The target was an endonuclease domain-containing protein from an Ignavibacteria bacterium. Its site combined one face of the C-terminal helix, where hydrophobic side chains lie beside acidic ones, with a nearby loop rich in glycine and arginine.

Target sequence: MRNPYEQIDMIKIARQMRKKMTPAERKLWERLRGRRLGGFKFLRQHVVRDSIADFYCHELRLIIEVDGEAHQSPIQQERDDERDFQLAAHGYCTVRVSNADVLTDLDAVCERLLDLIYAEIDHLL

Starting design, a 68-residue helical minibinder: MREFLEFLARILRFLSEILEESRGRSRRTQRILQIIEKMLGIVDSESLDHRQIEIILAFIQHVLRELE

Predicted structure:
Amino acid sequence: MRNPYEQIDMIKIARQMRKKMTPAERKLWERLRGRRLGGFKFLRQHVVRDSIADFYCHELRLIIEVDGEAHQSPIQQERDDERDFQLAAHGYCTVRVSNADVLTDLDAVCERLLDLIYAEIDHLL
Amino acid sequence: MREFLEFLARILRFLSEILEESRGRSRRTQRILQIIEKMLGIVDSESLDHRQIEIILAFIQHVLRELE
Repeated sequence: MRNPYEQIDMIKIARQMRKKMTPAERKLWERLRGRRLGGFKFLRQHVVRDSIADFYCHELRLIIEVDGEAHQSPIQQERDDERDFQLAAHGYCTVRVSNADVLTDLDAVCERLLDLIYAEIDHLL
Repeated sequence: MREFLEFLARILRFLSEILEESRGRSRRTQRILQIIEKMLGIVDSESLDHRQIEIILAFIQHVLRELE
């Protein structure tokens, strides 16, 4: 059983991160807020199990990560894959979008996300 | 609950008809129609849980916005 003080610390950290969104996160948030993407409610910097998701939709168990790691090593990619696999074992779906794509081609990012939302709806029905 | 499910089915059929009349040629419209058909199957079977109802309601709102 987790220490309650650890849960409190994670909540405080998430609140502070919500105050300091990156430019890419701010641009994407404007397209997600108010149920603007697919009619679903997204939360920003939300605690999911042992981590903080950039954006989270509880209705779909969908996590969206804005990844500024376009030049990451294969070892770091393998660690991300392992984390995503562990979350999937608990019913979560993780989608990663590049920071650069959000800043330069936000419409294409949103189209891809909407297609993935439709696929997730189809899976959950 | 049965009356509510019949209401959802009526809305979903109405939206499907509107989308088909608008000549749903886009890939997006065809995908929406496929999802509506699957939702109707679940609503008619009356095997919905609360999460599925929330998904259907959110999707209806989305489709209405697409029609604007």

All structures were computed rather than measured, as was each verdict on whether a substitution raised, lowered or preserved binding.

The starting binder used its second and third helices to cover target Phe40, Leu114, Tyr118, Ile121, Leu124 and Leu125. Basic residues on helix 2 formed salt bridges with target Glu111, Asp115 and Asp122. Each variant was made from the best design so far and compared with it.

What Ala9 to Lys and Ala58 to Pro did to predicted binding was strengthen it, and both were kept. Binder position 9, in helix 1, had no stable contact before or after. In helix 3, proline rested on target Phe40 as alanine had, and its compact ring may have suited that aromatic surface. However, binder Arg51 and Gln52 lost hydrogen bonds to the target backbone, so the contacts did not explain the gain, and neither substitution could be credited alone.

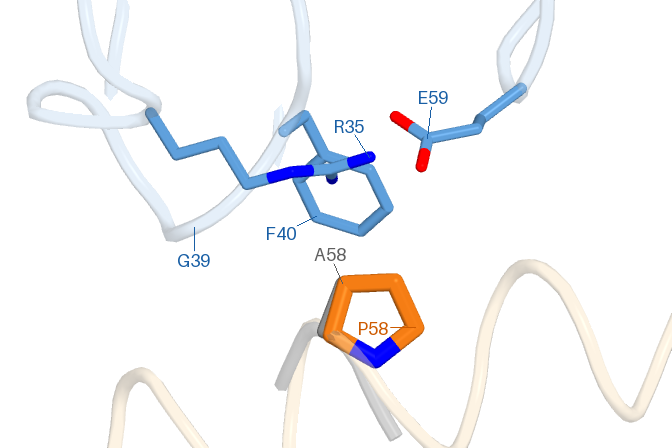
Ala58 to Pro, with the old side chain gray, the new one orange, and target Arg35, Gly39, Phe40 and Glu59 blue. Dashes in these pictures mark polar contacts in a single prediction; some don't hold up in repeat predictions, and the text doesn't count them.

Modeled next was His62 to Gly, which appeared to enhance binding and was carried forward. The histidine, in helix 3, had lain against target Gly38, Leu114 and Tyr118 and hydrogen-bonded to the tyrosine. Glycine only grazed target Gly38 and Gly39. Meanwhile, binder Arg28 gained a hydrogen bond to the backbone of target Glu111, and binder Pro58 reached target Glu59. Removing a bulky side chain may have let the helices settle better, outweighing the lost contacts.

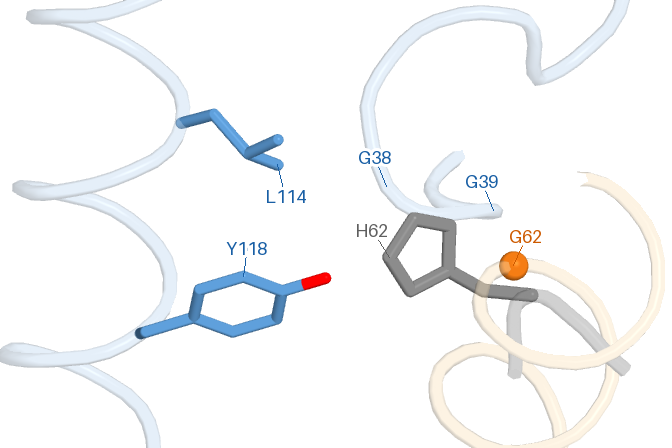
His62 to Gly, with target Gly38, Gly39, Leu114 and Tyr118.

The variant with Ile42 to Lys and Glu66 to Arg gave a predicted affinity gain and became the best design so far. Lys42, in helix 2, preserved the packing against target Leu125 and added a hydrogen bond to its backbone, as a long hydrocarbon chain ending in an amine can. Arg66, in helix 3, brushed target Leu114, where glutamate had made no lasting contact. Binder Gln52 also regained its hydrogen bond to the backbone of target Leu124 and met Leu125. Either substitution could have contributed.

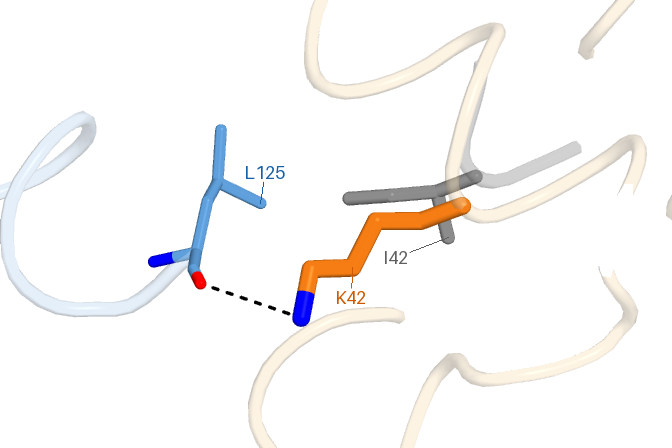
Ile42 to Lys, with target Leu125.

The effect of Ile32 to Met and Phe59 to Tyr on predicted binding was to weaken it greatly, and both were dropped. Binder position 32, in helix 2, still lay against target Tyr118, and position 59, in helix 3, against target Tyr118 and Ile121. Binder Arg31 lost contact with target Ala119, which seemed too little to explain the size of the loss. A more flexible methionine or a hydroxyl in a hydrophobic patch might have been costly.

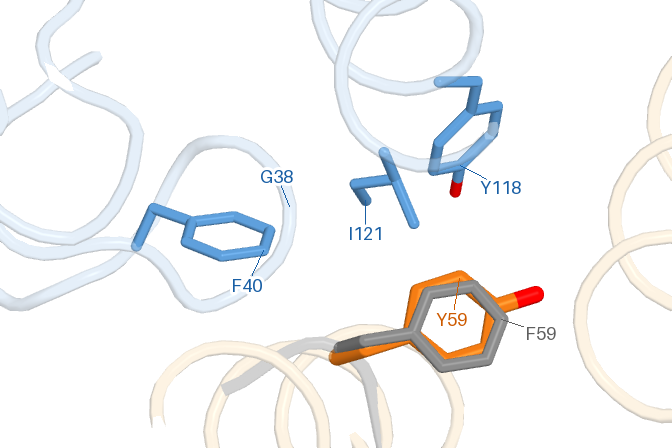
Phe59 to Tyr, with target Gly38, Phe40, Tyr118 and Ile121.

When Glu6 to Asn was modeled with Phe59 to Tyr, the pair appeared to impair binding and was not kept. Binder position 6, in helix 1, had no stable contact in either form, while Tyr59 retained phenylalanine's partners, target Tyr118 and Ile121. A second loss involving tyrosine pointed toward its hydroxyl, since burying a polar group without a hydrogen-bond partner is generally unfavorable.

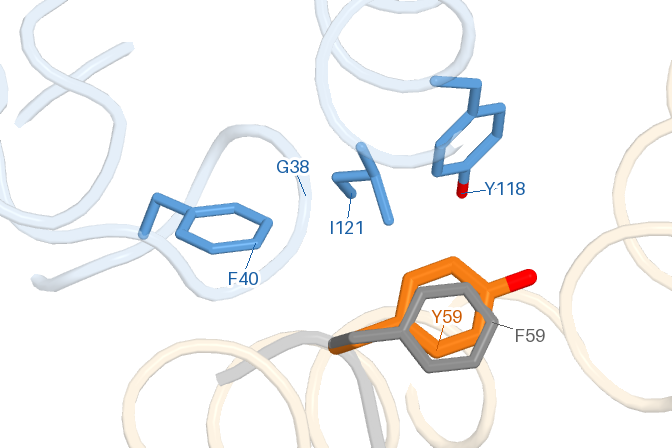
Phe59 to Tyr beside target Gly38, Phe40, Tyr118 and Ile121.

The variant with Ile32 to Met and Leu40 to Ile showed roughly equal predicted affinity and was not adopted. Met32 covered target Tyr118 as isoleucine had, and binder position 40, also in helix 2, stayed out of the interface. Methionine thus seemed tolerable here and was unlikely to have caused the earlier large loss by itself.

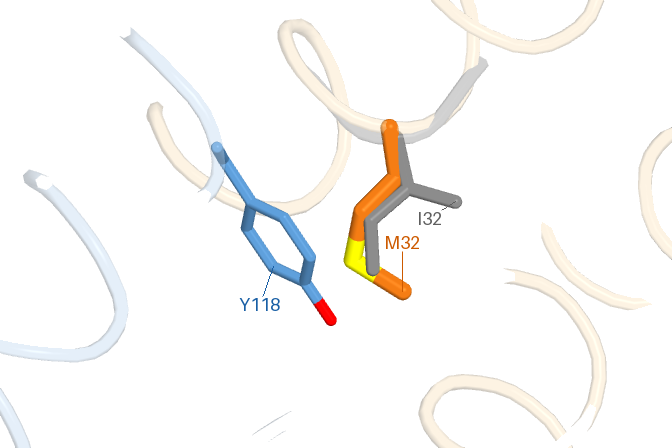
Ile32 to Met, with target Tyr118.

What Arg10 to Gly and Gln61 to Phe did to computed binding was strengthen it, and this became the best design so far. Binder position 10, in helix 1, had no persistent contact either way. In helix 3, Gln61 had skimmed target Arg35 and Gly39, whereas phenylalanine found no stable partner. Nearby, binder Arg65 gained a hydrogen bond to the backbone of target Gly34, while binder Arg31 lost target Ala119. The benefit may have been indirect and could not be assigned to either substitution.

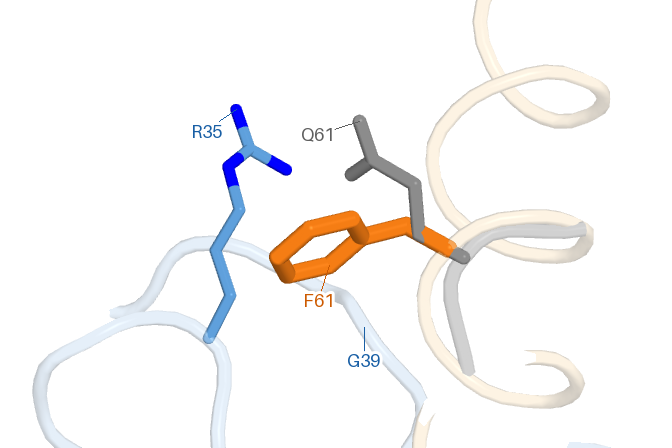
Gln61 to Phe, with target Arg35 and Gly39.

Modeled alone, Gln34 to Arg appeared to leave binding about the same and was not kept. Unlike glutamine, the arginine reached from helix 2 to form a salt bridge with target Asp122. Neighboring binder residues gained some packing, but Lys42 lost its hydrogen bond to target Leu125. These changes may have canceled out, and salt bridges exposed to water often add little.

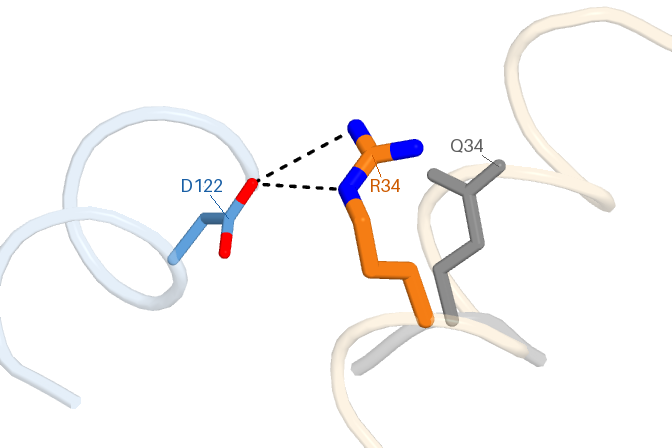
Gln34 to Arg, with target Asp122.

The variant combining Gln34 to Arg with Phe59 to Tyr gave a predicted affinity loss and was discarded. This time binder Arg34, like the glutamine before it, held no stable contact. Tyr59 again sat where phenylalanine had, on target Tyr118 and Ile121. Because the arginine alone had been neutral, tyrosine was the likelier cause.

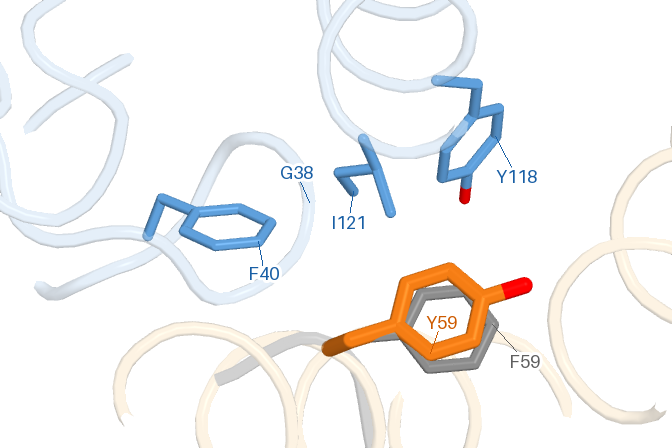
Phe59 to Tyr near target Gly38, Phe40, Tyr118 and Ile121.

What Gln30 to Lys and Gln34 to Arg did to predicted binding was leave it much as it was, so neither was retained. Binder position 30, in helix 2, engaged nothing before or after, and Arg34 came only into light contact with target Asp122. Its salt bridge therefore seemed unreliable, and added packing elsewhere brought no evident benefit.

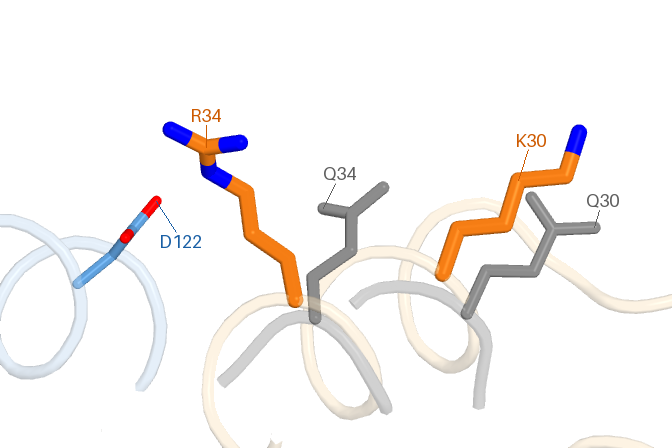
Gln34 to Arg and Gln30 to Lys, with target Asp122.

The next model carried Ser22 to Gln, which appeared to leave binding essentially unaffected and was not adopted. Neither side chain at this binder loop position made lasting contact with the target, consistent with the neutral result.

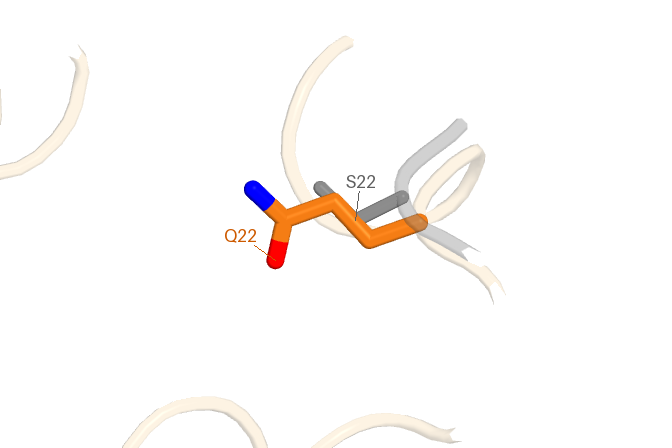
Ser22 to Gln, with no target residue near enough to be drawn.

The variant with Ile35 to Phe and Pro58 to Leu gave a large predicted affinity loss and was dropped. In helix 2, Ile35 had spanned target Tyr118 and Ile121, whereas phenylalanine met Tyr118 and Asp122. Leu58 kept proline's partners, target Phe40 and Glu59. Binder Arg28 lost its salt bridge to target Asp115, and binder Arg28 and Lys38 lost their hydrogen bonds to the target backbone. The larger side chains may have pushed the helices out of position, though their separate effects were unresolved.

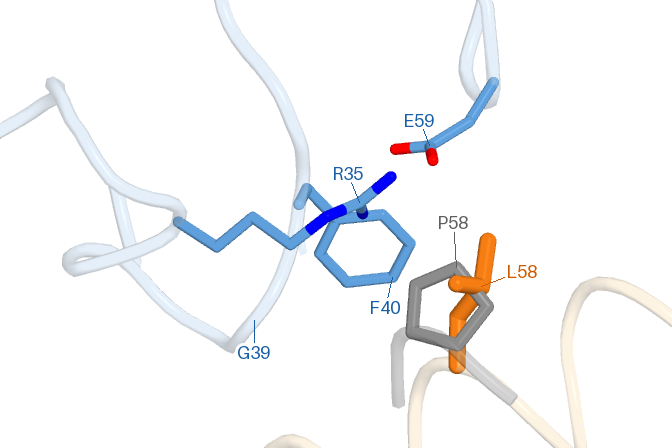
Pro58 to Leu, with target Arg35, Gly39, Phe40 and Glu59.

The effect of Phe59 to Tyr and Phe61 to Asp on computed binding was to weaken it, and neither was kept. Tyr59 stayed against target Tyr118 and Ile121, while Asp61 grazed target Gly39, which Phe61 had not engaged. Binder Ile35 lost its contact with target Ile121. Aspartate may have contributed, but tyrosine at position 59 had now accompanied a loss with four different partner substitutions.

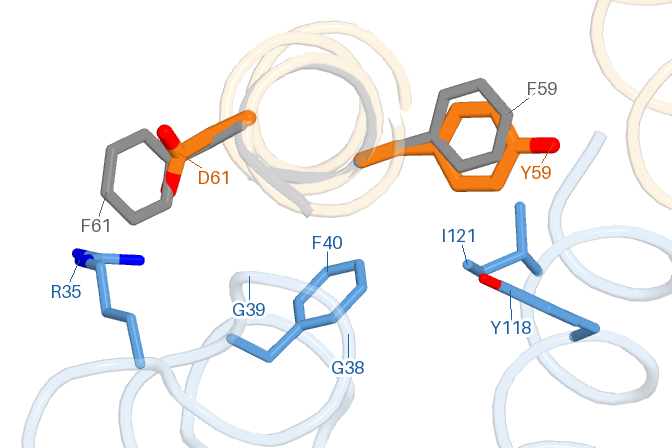
Phe59 to Tyr and Phe61 to Asp, with target Arg35, Gly38, Gly39, Phe40, Tyr118 and Ile121.

Modeled together, Lys38 to Asn and Gln52 to Val appeared to leave binding about level and were not carried forward. Lys38, in helix 2, had formed a salt bridge and a backbone hydrogen bond with target Asp122 and leaned on Leu125. The shorter asparagine scarcely reached either. Val52, in helix 3, kept glutamine's contact with target Leu125 but not its hydrogen bond to Leu124. A new salt bridge from binder Arg31 to target Asp122 may have offset these losses and reduced packing on target Ile121.

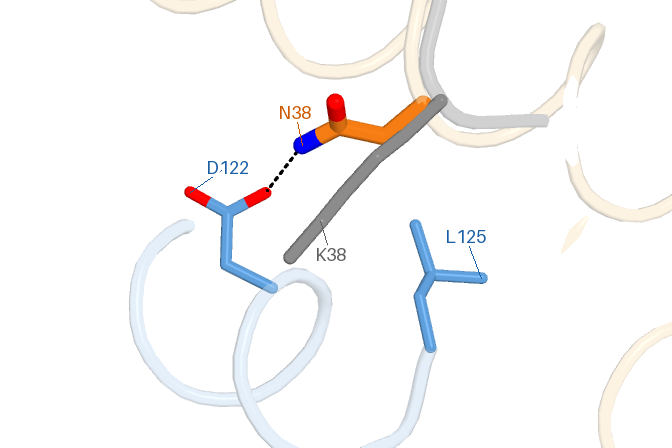
Lys38 to Asn, with target Asp122 and Leu125.

The variant with Arg23 to Gly and His50 to Pro came out near parity in predicted affinity and was set aside. These binder positions, in a loop and in helix 3 respectively, had no stable target contacts before or after. A salt bridge appeared between binder Glu54 and target Arg61, without apparent benefit.

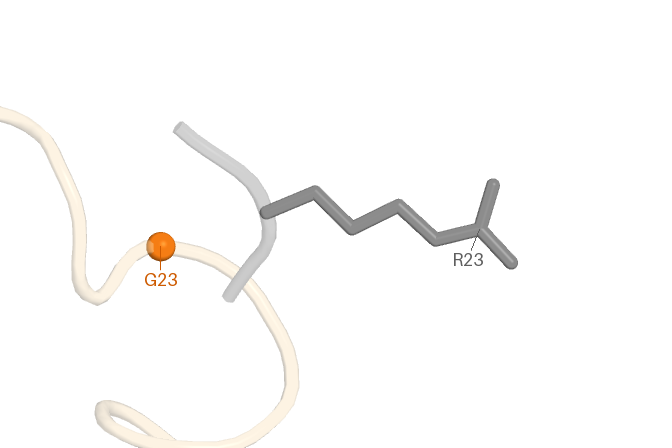
Arg23 to Gly, with the old binder overlaid on the new pose and no target residue near enough to be drawn.

What Ile55 to Leu and Pro58 to Arg did to predicted binding was weaken it, and both were discarded. Leu55, in helix 3, retained isoleucine's contacts with target Phe40, Ile121 and Leu124. Arg58 still touched target Phe40 and Glu59 but brought a positive charge close to target Arg35. Binder Ile35 lost target Ile121, and binder Lys42 lost its hydrogen bond to target Leu125. Repulsion, bulk at position 58 or altered branching at position 55 could each have played a part.

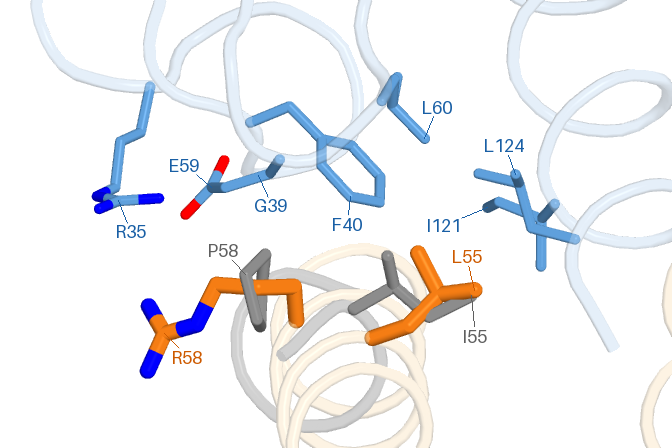
Ile55 to Leu and Pro58 to Arg, with target Arg35, Gly39, Phe40, Glu59, Leu60, Ile121 and Leu124.

When Gln52 to Asn and Pro58 to Leu were modeled, they appeared to impair binding and were not kept. The shorter Asn52 lost the hydrogen bond to target Leu124 and only brushed that residue and Leu125. Leu58 still met target Phe40 and Glu59, but binder Ile55 came away from Phe40, and binder Ile35 and Lys42 also lost contacts. Every variant with a larger residue replacing Pro58 had fared worse, suggesting limited room, although none isolated that substitution.

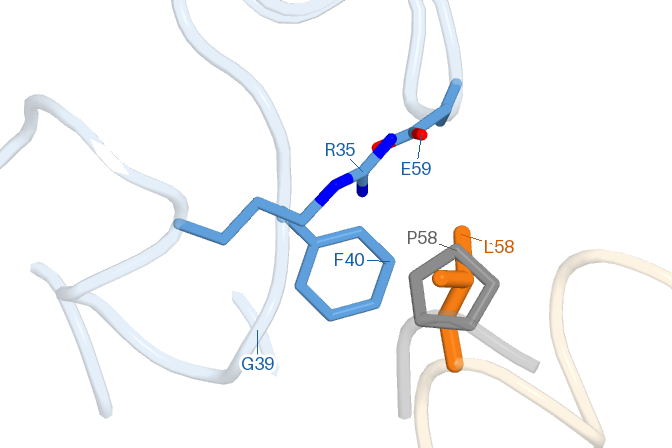
Pro58 to Leu beside target Arg35, Gly39, Phe40 and Glu59.

The best design overall carried Ala9 to Lys, Arg10 to Gly, Ile42 to Lys, Ala58 to Pro, Gln61 to Phe, His62 to Gly and Glu66 to Arg. Its predicted binding was far better than that of the starting design, and its interface was modeled with confidence.

Final sequence: MREFLEFLKGILRFLSEILEESRGRSRRTQRILQIIEKMLGKVDSESLDHRQIEIILPFIFGVLRRLE

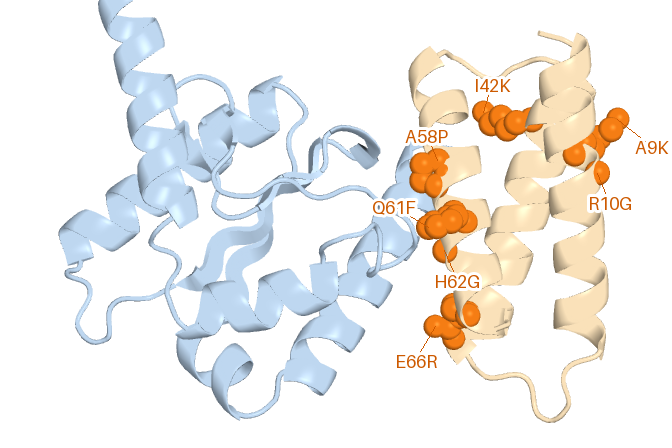
The whole final complex, with the target pale blue, the binder pale orange and side chains that differ from the start as orange spheres.

The predictions favored a hydrophobic center in which binder Ile32, Ile35, Ile55 and Phe59 together covered target Phe40, Tyr118, Ile121 and Leu124, with binder Met39 on target Leu125. Beside it they favored compact residues on helix 3: proline at position 58 and glycine at position 62, the only substitution shown to help on its own.

Around that center, the favored design used long basic or polar side chains. Binder Arg28 paired with target Glu111 and Asp115, and binder Lys38 with target Asp122, while binder Lys42, Gln52 and Arg65 hydrogen-bonded to the target backbone. Of these, Lys38 and Gln52 could be replaced together at little predicted cost.

The predictions argued against tyrosine at binder position 59 and leucine or arginine at position 58, with phenylalanine at position 35 also suspect, although all of this evidence came from paired substitutions. Extra salt bridges at the edge brought no clear gain. Overall, they favored keeping the center nonpolar, leaving room beside the target's glycine-rich loop, and reaching the target backbone with long side chains.